# Mutational analysis of a nanobody designed against an FHA domain-containing protein

The target was an FHA domain-containing protein from the Terrabacteria group.

Target sequence: MAVRHGAPTGEEVPLLGQRLVVGRFDPETGPVDVDLSASADAAHISRQHGELSREADGRWVVRDLGSTNGVFVKAGADPAFGPRITAPRPLSNGDEVAFGNARFIFKTE

Starting nanobody, numbered sequentially along the chain: DVQLVESGGGLVQPGGSLRLSCAASESISNFLFMAWYRQGPGEQRELVAVIYSDGRIYYADSVKGRFTISRDNAKNMVYLLMSNLRPEDTAVYYCNRGPNSPWGQGTQVTVSS

In silico complex, binder last:
Amino acid sequence: MAVRHGAPTGEEVPLLGQRLVVGRFDPETGPVDVDLSASADAAHISRQHGELSREADGRWVVRDLGSTNGVFVKAGADPAFGPRITAPRPLSNGDEVAFGNARFIFKTE
Amino acid sequence: DVQLVESGGGLVQPGGSLRLSCAASESISNFLFMAWYRQGPGEQRELVAVIYSDGRIYYADSVKGRFTISRDNAKNMVYLLMSNLRPEDTAVYYCNRGPNSPWGQGTQVTVSS
């Protein structure tokens, strides 16, 4: 079941696997599953910033892993992002997710 | 979870070579990357090398030019060829496929005269 994200650069980032760490590569901590180092906002992205995981029922959930700048979700029809999430947040097709200032559209197709 | 089993470690003299192997319980063609780490006596685990599915490779500065990471998707194997070994390369070596992947037992490499 393929899942696509829209990157700020216009590229799609496929979600391969069940529990994916979002962040940026660092020589001390190593690689992450979704690496945002090339993002224009990389300076605001923690090395292990957030996590996208697929639950047993097939739905995806986003979590903040203790990031400095937070994880945020905008439901597809809403005009603005909600507050920094403090608990796992289920995602629906068309939701927008931000890791710090790096924004992605969550797609289930 | 994917199980990863390291092998190929041993005792070797300075200047020698070893090839480490990482056997995966699932097809490694599904992994975005595979990495080798090592942990020396009294040290924190450190990144050694990464090989990505798109062919990109990273080496830590301390091993660049001496170590070569490679993969064989048909055999579900990732390798670390270590050449010109030094006593400071003495460590337990681990392979890993991501931050949420469990660590294996590792394979001990000891470089001494």

All structures and binding effects described here were predicted computationally and are not experimental observations.

## 1. Binder positions 33 and 58

With phenylalanine 33 to leucine and tyrosine 58 to aspartate, predicted engagement with the target fell sharply relative to the starting nanobody, the initial working design. Phe33 in CDR1 had rested against target Pro31 and Val32, and Tyr58 in CDR2 against target Phe25. The variant could not be placed reliably, perhaps because both aromatic contacts with this nonpolar loop surface were disturbed.

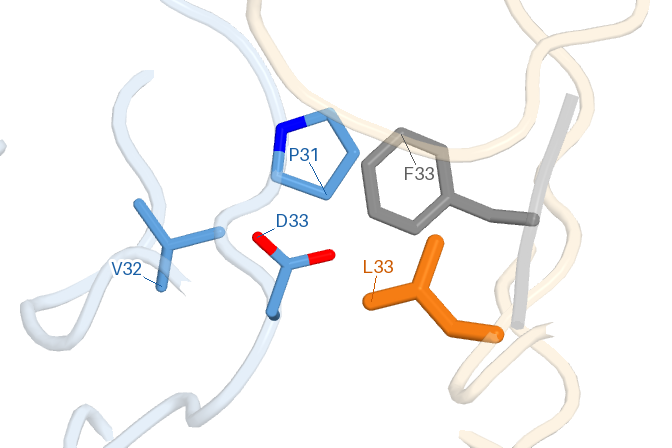
Phenylalanine 33 to leucine beside target Pro31, Val32 and Asp33, with the old side chain gray, the new one orange and target residues blue. In every panel, a dashed line is a polar contact in that particular model; a bond that most other predictions lack is treated as absent in the text.

## 2. Binder position 99

Proline 99 to phenylalanine tended to worsen modelled binding severely. The CDR3 proline had lain against target Val21 and Val32, whereas the variant had no dependable binding mode. A compact ring that restrains the backbone may have suited this site better than a bulky aromatic group.

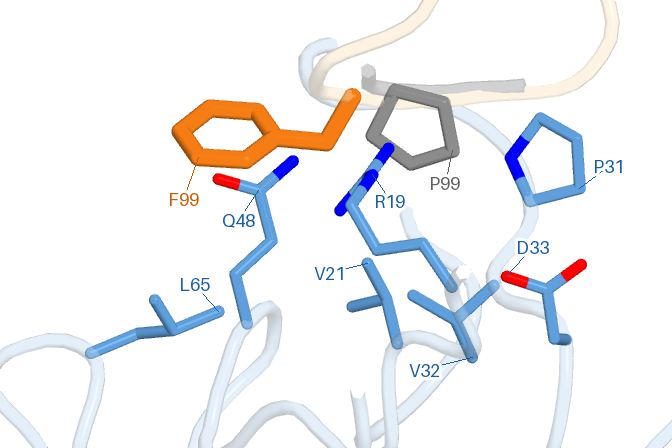
Proline 99 to phenylalanine, with target residues including Val21, Pro31 and Val32.

## 3. Binder position 97

Arginine 97 to tyrosine was predicted to come out about level with the working design. Both residues at this CDR3 position only grazed target Asp33, suggesting that the arginine's charge contributed little. The mutation was not retained.

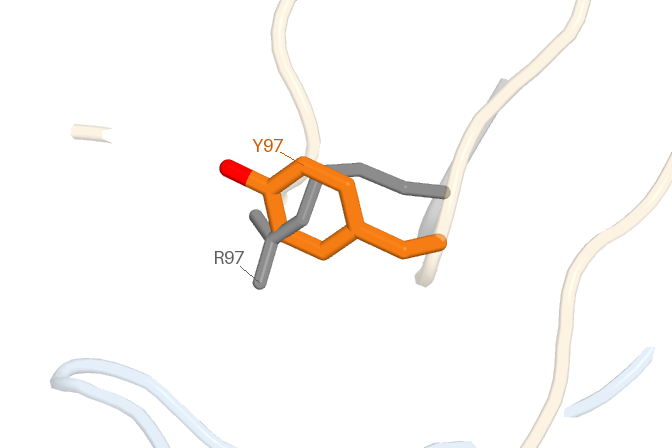
Arginine 97 to tyrosine, with no target residue near enough to be drawn.

## 4. Binder positions 50 and 99

The variant combining valine 50 to proline and proline 99 to alanine was predicted to bind far less strongly, and its position on the target was uncertain. Val50 in CDR2 had contacted target Pro31. Proline there could have distorted the backbone, while Ala99 offered less surface to the target's two valines; these effects could not be separated.

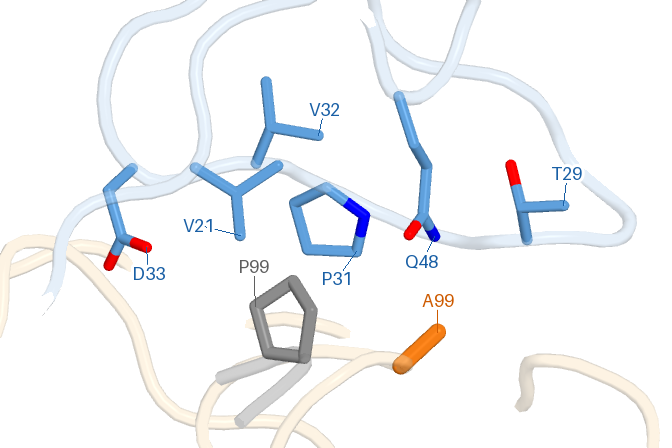
Proline 99 to alanine, with target residues including Val21, Pro31 and Val32.

## 5. Binder positions 32 and 98

Introduced together, leucine 32 to tyrosine and glycine 98 to aspartate were a setback for predicted binding. Leu32 in CDR1 had leaned on target Asp33, which Gly98 in CDR3 had just brushed. No trustworthy complex emerged. Placing a carboxylate near that acidic residue may have been unfavorable, although either mutation could have been responsible.

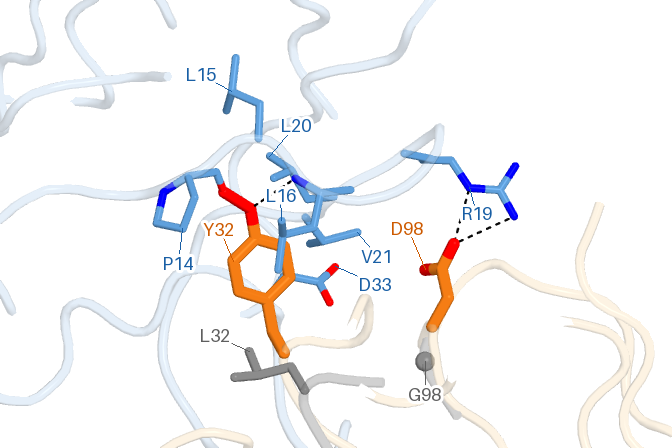
Leucine 32 to tyrosine and glycine 98 to aspartate, with target residues including Pro14, Leu16 and Asp33.

## 6. Binder position 33

With phenylalanine 33 to alanine, predicted engagement dropped steeply, and no convincing pose remained. This single mutation isolated the importance of the binder's Phe33: a methyl group presumably could not cover target Pro31 and Val32 as the ring had.

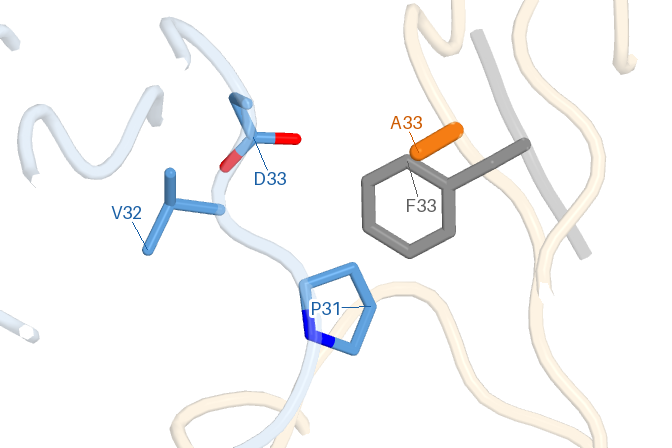
Phenylalanine 33 to alanine beside target Pro31, Val32 and Asp33.

## 7. Binder positions 33 and 50

Phenylalanine 33 to valine, paired with valine 50 to lysine, greatly worsened modelled binding. Both original residues had met target Pro31, and the variant's orientation was unresolved. Shrinking one side chain and adding charge to the other probably spoiled the nonpolar surface around that proline.

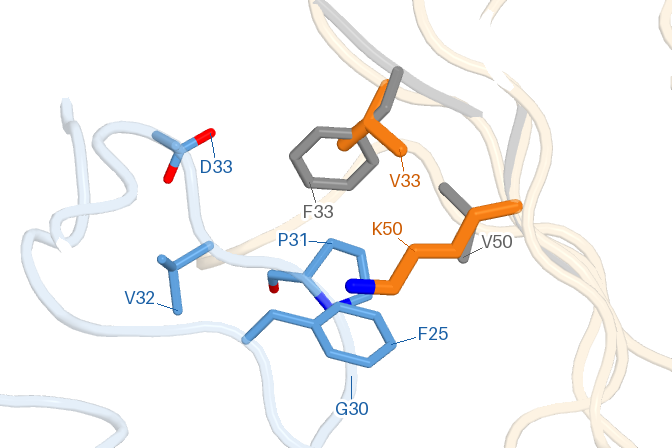
Valine 50 to lysine and phenylalanine 33 to valine, overlaid on the earlier design's pose near target Phe25, Pro31 and Val32.

## 8. Binder position 58

Tyrosine 58 to arginine was predicted to fall far behind the working design. The tyrosine had lain against target Phe25, but the variant lacked a reliable pose. Although arginine can interact with aromatic rings, its flexible, charged side chain apparently could not reproduce the tyrosine's fit.

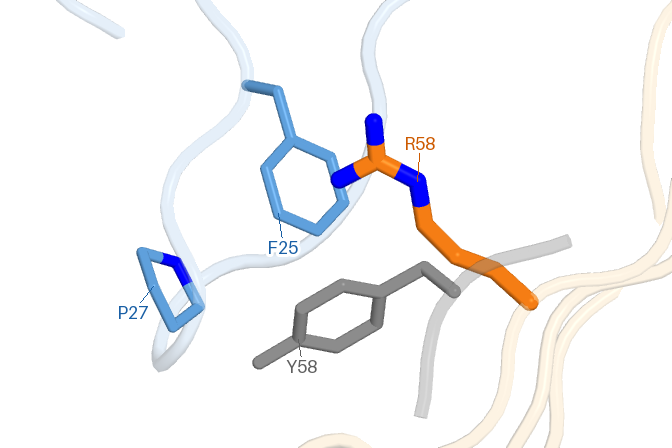
Tyrosine 58 to arginine beside target Phe25 and Pro27.

## 9. Binder positions 32 and 54

The variant carrying leucine 32 to tyrosine and aspartate 54 to asparagine was predicted to bind more strongly, and became the working design. Tyr32 kept the leucine's contact with target Asp33, reached target Leu16, and hydrogen-bonded to the target backbone at Pro14 and Leu16. Position 54 in CDR2 made no persistent contact before or after. Elsewhere, binder Tyr58 gained target Pro27, while framework Leu47 lost target Gly30.

A ring tipped with a hydroxyl plausibly suited this mixture of nonpolar surface and exposed backbone, although Asn54 may also have contributed. The result pointed to Asp98 as the likelier liability in design 5.

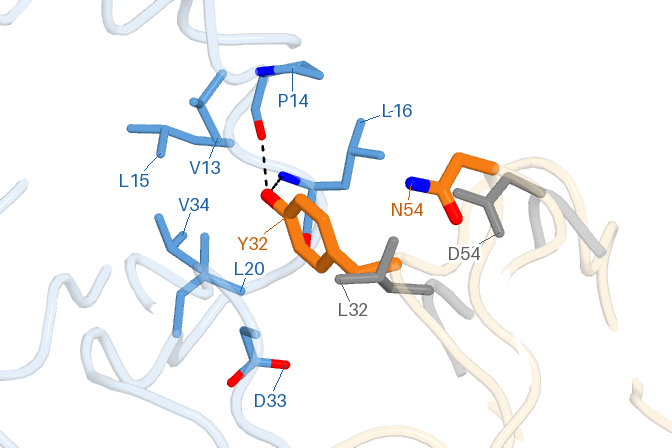
Leucine 32 to tyrosine and aspartate 54 to asparagine, with target residues including Pro14, Leu16 and Asp33.

## 10. Binder position 33

Phenylalanine 33 to arginine was a major setback for predicted binding and left no credible arrangement of the complex. Even with target Asp33 nearby, a positive charge seemed a poor substitute for the ring covering target Pro31 and Val32.

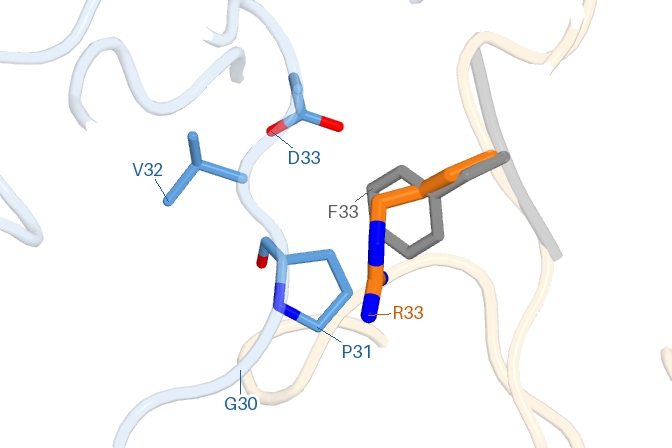
Phenylalanine 33 to arginine, overlaid on the earlier design's pose near target Pro31, Val32 and Asp33.

## 11. Binder positions 28 and 56

With isoleucine 28 to valine in CDR1 and arginine 56 to lysine in CDR2, predicted engagement weakened. Neither position touched the target consistently in either design. However, binder Tyr58 lost target Pro27, and Asn100 in CDR3 lost a hydrogen bond that the working design made to the backbone of target Arg19. These conservative mutations may have acted indirectly, through loop conformation.

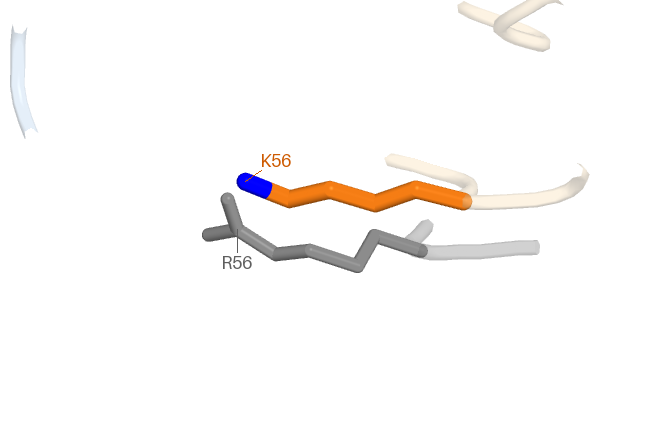
Arginine 56 to lysine, with no target residue within drawing range.

## 12. Binder positions 50 and 100

Valine 50 to phenylalanine with asparagine 100 to glutamine made modelled binding much worse, and the pose became uncertain. Asn100 had lain along target Arg19, hydrogen-bonding to its backbone and to target Glu51. The longer glutamine may have misplaced the amide, or Phe50 may have crowded target Pro31, which the valine had contacted.

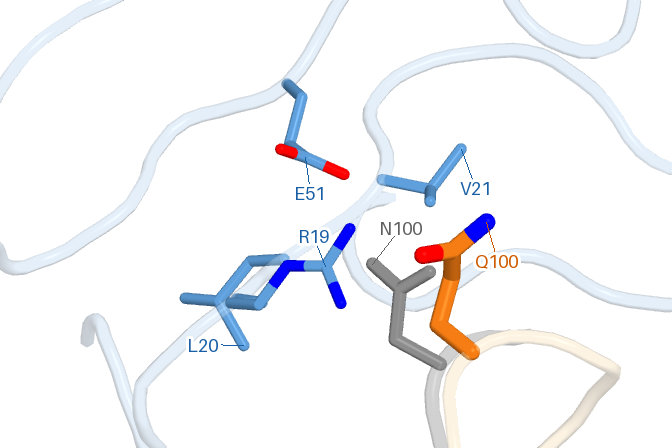
Asparagine 100 to glutamine, overlaid on the earlier design's pose near target Arg19, Leu20, Val21 and Glu51.

## 13. Binder position 30

Asparagine 30 to serine was expected to finish roughly even with the working design and was not adopted. Both small polar residues in CDR1 only skimmed target Leu16, consistent with a peripheral role.

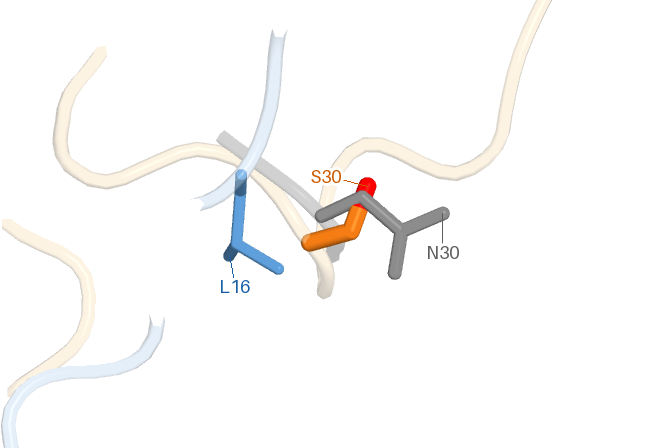
Asparagine 30 to serine beside target Leu16.

## 14. Binder positions 30 and 58

The variant with asparagine 30 to glutamate and tyrosine 58 to tryptophan was predicted to bind much less strongly. Position 30 remained marginal to target Leu16, and Trp58 preserved the tyrosine's contacts with target Phe25 and Pro27. Binder Asn100 lost its hydrogen bond to the target Arg19 backbone, but the contacts did not fully explain so large a decline.

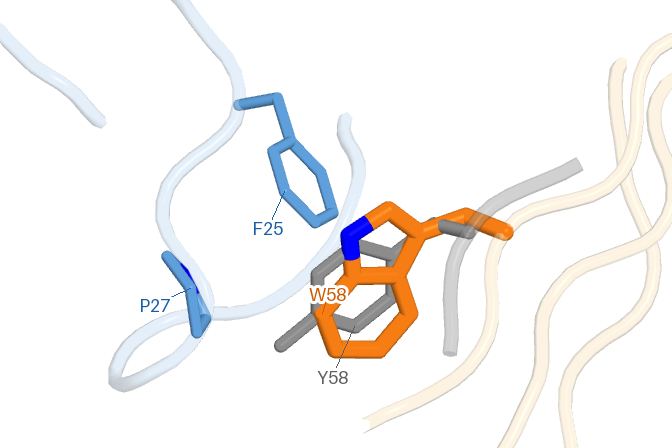
Tyrosine 58 to tryptophan beside target Phe25 and Pro27.

## 15. Binder positions 31 and 34

Introduced into CDR1, phenylalanine 31 to tyrosine and methionine 34 to serine improved predicted binding, and both entered the working design. Tyr31 lightly touched target Leu16, where the phenylalanine had made no lasting contact. Position 34 stayed out of the interface, and binder Tyr58 lost target Pro27. These small differences did not account for the gain, and neither mutation could be credited alone.

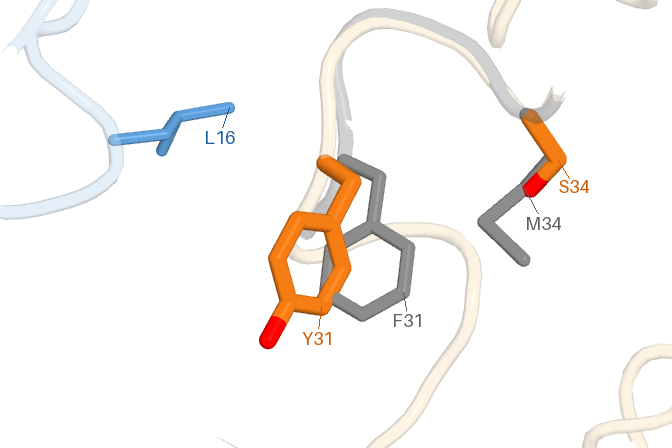
Phenylalanine 31 to tyrosine and methionine 34 to serine, shown with target Leu16.

## 16. Binder positions 58 and 100

With tyrosine 58 to isoleucine and asparagine 100 to glutamate, predicted engagement declined greatly. Ile58 still met target Phe25. Glu100 stayed against target Arg19 but lost the hydrogen bonds to its backbone and to target Glu51, possibly because a carboxylate cannot donate as an amide does and would repel another glutamate. Binder Pro99 also lost target Val21 and Val32. Binder Tyr52 gained contacts with target Pro31 and Asp35, including a hydrogen bond to the latter, which evidently did not compensate.

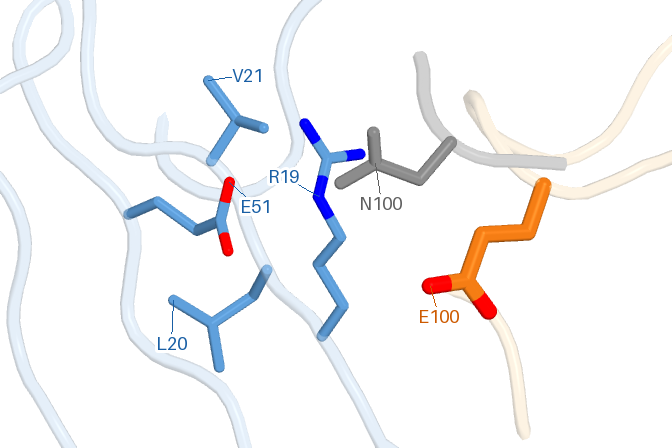
Asparagine 100 to glutamate near target Arg19, Leu20, Val21 and Glu51.

## 17. Binder positions 33 and 52

Phenylalanine 33 to leucine with tyrosine 52 to phenylalanine worsened modelled binding. Leu33 kept target Pro31 but no longer reached target Val32. In CDR2, Phe52 settled against target Phe25, whereas the tyrosine had only grazed target Phe25, Pro31 and Asp35. Binder Tyr32, Tyr58 and Pro99 gained target Val34, Pro27 and Asp33, respectively. Reduced coverage at position 33 was a plausible cause, given the earlier variants, but was not isolated.

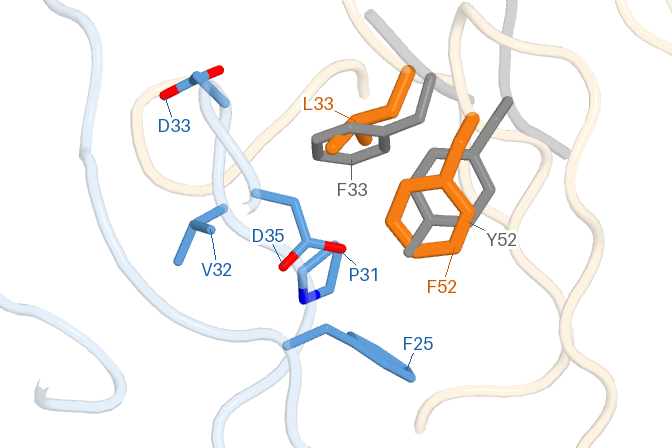
Phenylalanine 33 to leucine and tyrosine 52 to phenylalanine, with target residues including Phe25, Pro31 and Val32.

## 18. Binder position 52

Tyrosine 52 to tryptophan was predicted to come out ahead, and became the working design. The tyrosine's glancing contacts gave way to firm contact with target Phe25, and binder Tyr58 regained target Pro27. The broad indole probably covered the target's aromatic ring more effectively. Both contacts had also appeared in design 17, where the accompanying Leu33 may have masked any benefit.

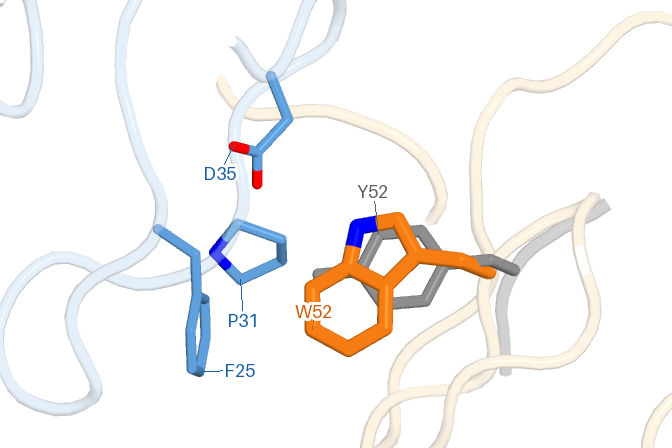
Tyrosine 52 to tryptophan near target Phe25, Pro31 and Asp35.

## 19. Binder position 99

The proline 99 to leucine variant was predicted to bind far less strongly than the working design. Leu99 retained target Val21 and Val32, and its backbone formed a hydrogen bond with target Asp33. Neighboring binder Asn100 gained a hydrogen bond to target Arg19 but lost the one to target Glu51. Since the nonpolar contacts survived, proline's value may have lain in shaping CDR3.

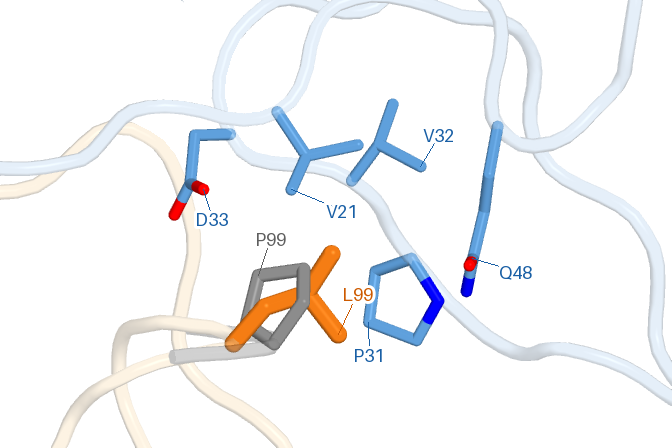
Proline 99 to leucine, with target residues including Val21, Val32 and Asp33.

## The final design and the target's preferences

Design 18 was the best overall, with a confidently modelled interface and much stronger predicted binding than the starting nanobody. It carried Tyr31, Tyr32, Ser34, Trp52 and Asn54.

Final sequence: DVQLVESGGGLVQPGGSLRLSCAASESISNYYFSAWYRQGPGEQRELVAVIWSNGRIYYADSVKGRFTISRDNAKNMVYLLMSNLRPEDTAVYYCNRGPNSPWGQGTQVTVSS

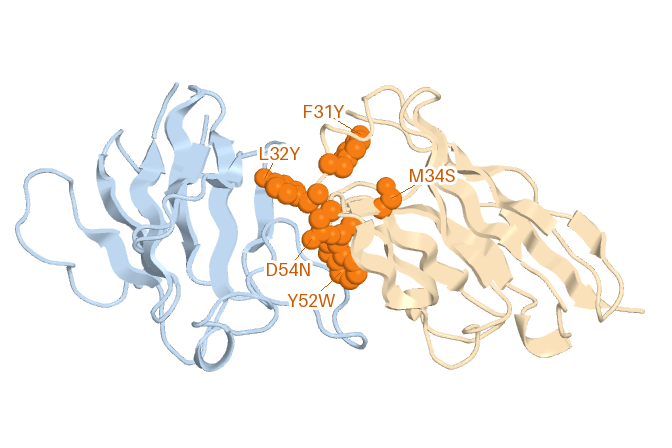
The final complex, with the target pale blue, the binder pale orange and side chains that differ from the start as orange spheres.

The predictions favored aromatic and compact nonpolar residues over the target loop spanning Phe25 to Val32. Binder Phe33 covered target Pro31 and Val32, Val50 met Pro31, and Leu47 bridged Phe25 and Pro31. Binder Trp52 and Tyr58 both engaged target Phe25, with Tyr58 extending to Pro27.

Along the target's strands, the predictions favored well-placed hydrogen-bonding groups. Binder Tyr32 bonded to the backbone of target Pro14 and adjoining loop residue Leu16, while contacting Leu16, Leu20, Asp33 and Val34. The short amide of binder Asn100 linked target Arg19 and Glu51, beside a rigid Pro99 resting on target Val21 and Val32.

The predictions argued against replacing binder Phe33, Tyr58 or Pro99, even with another hydrophobic residue. They also disfavored proline, lysine or phenylalanine at binder position 50, longer or acidic residues at 100, and aspartate at 98, although these appeared only alongside other mutations. Binder Ser30 and Tyr97 were tolerated without predicted benefit.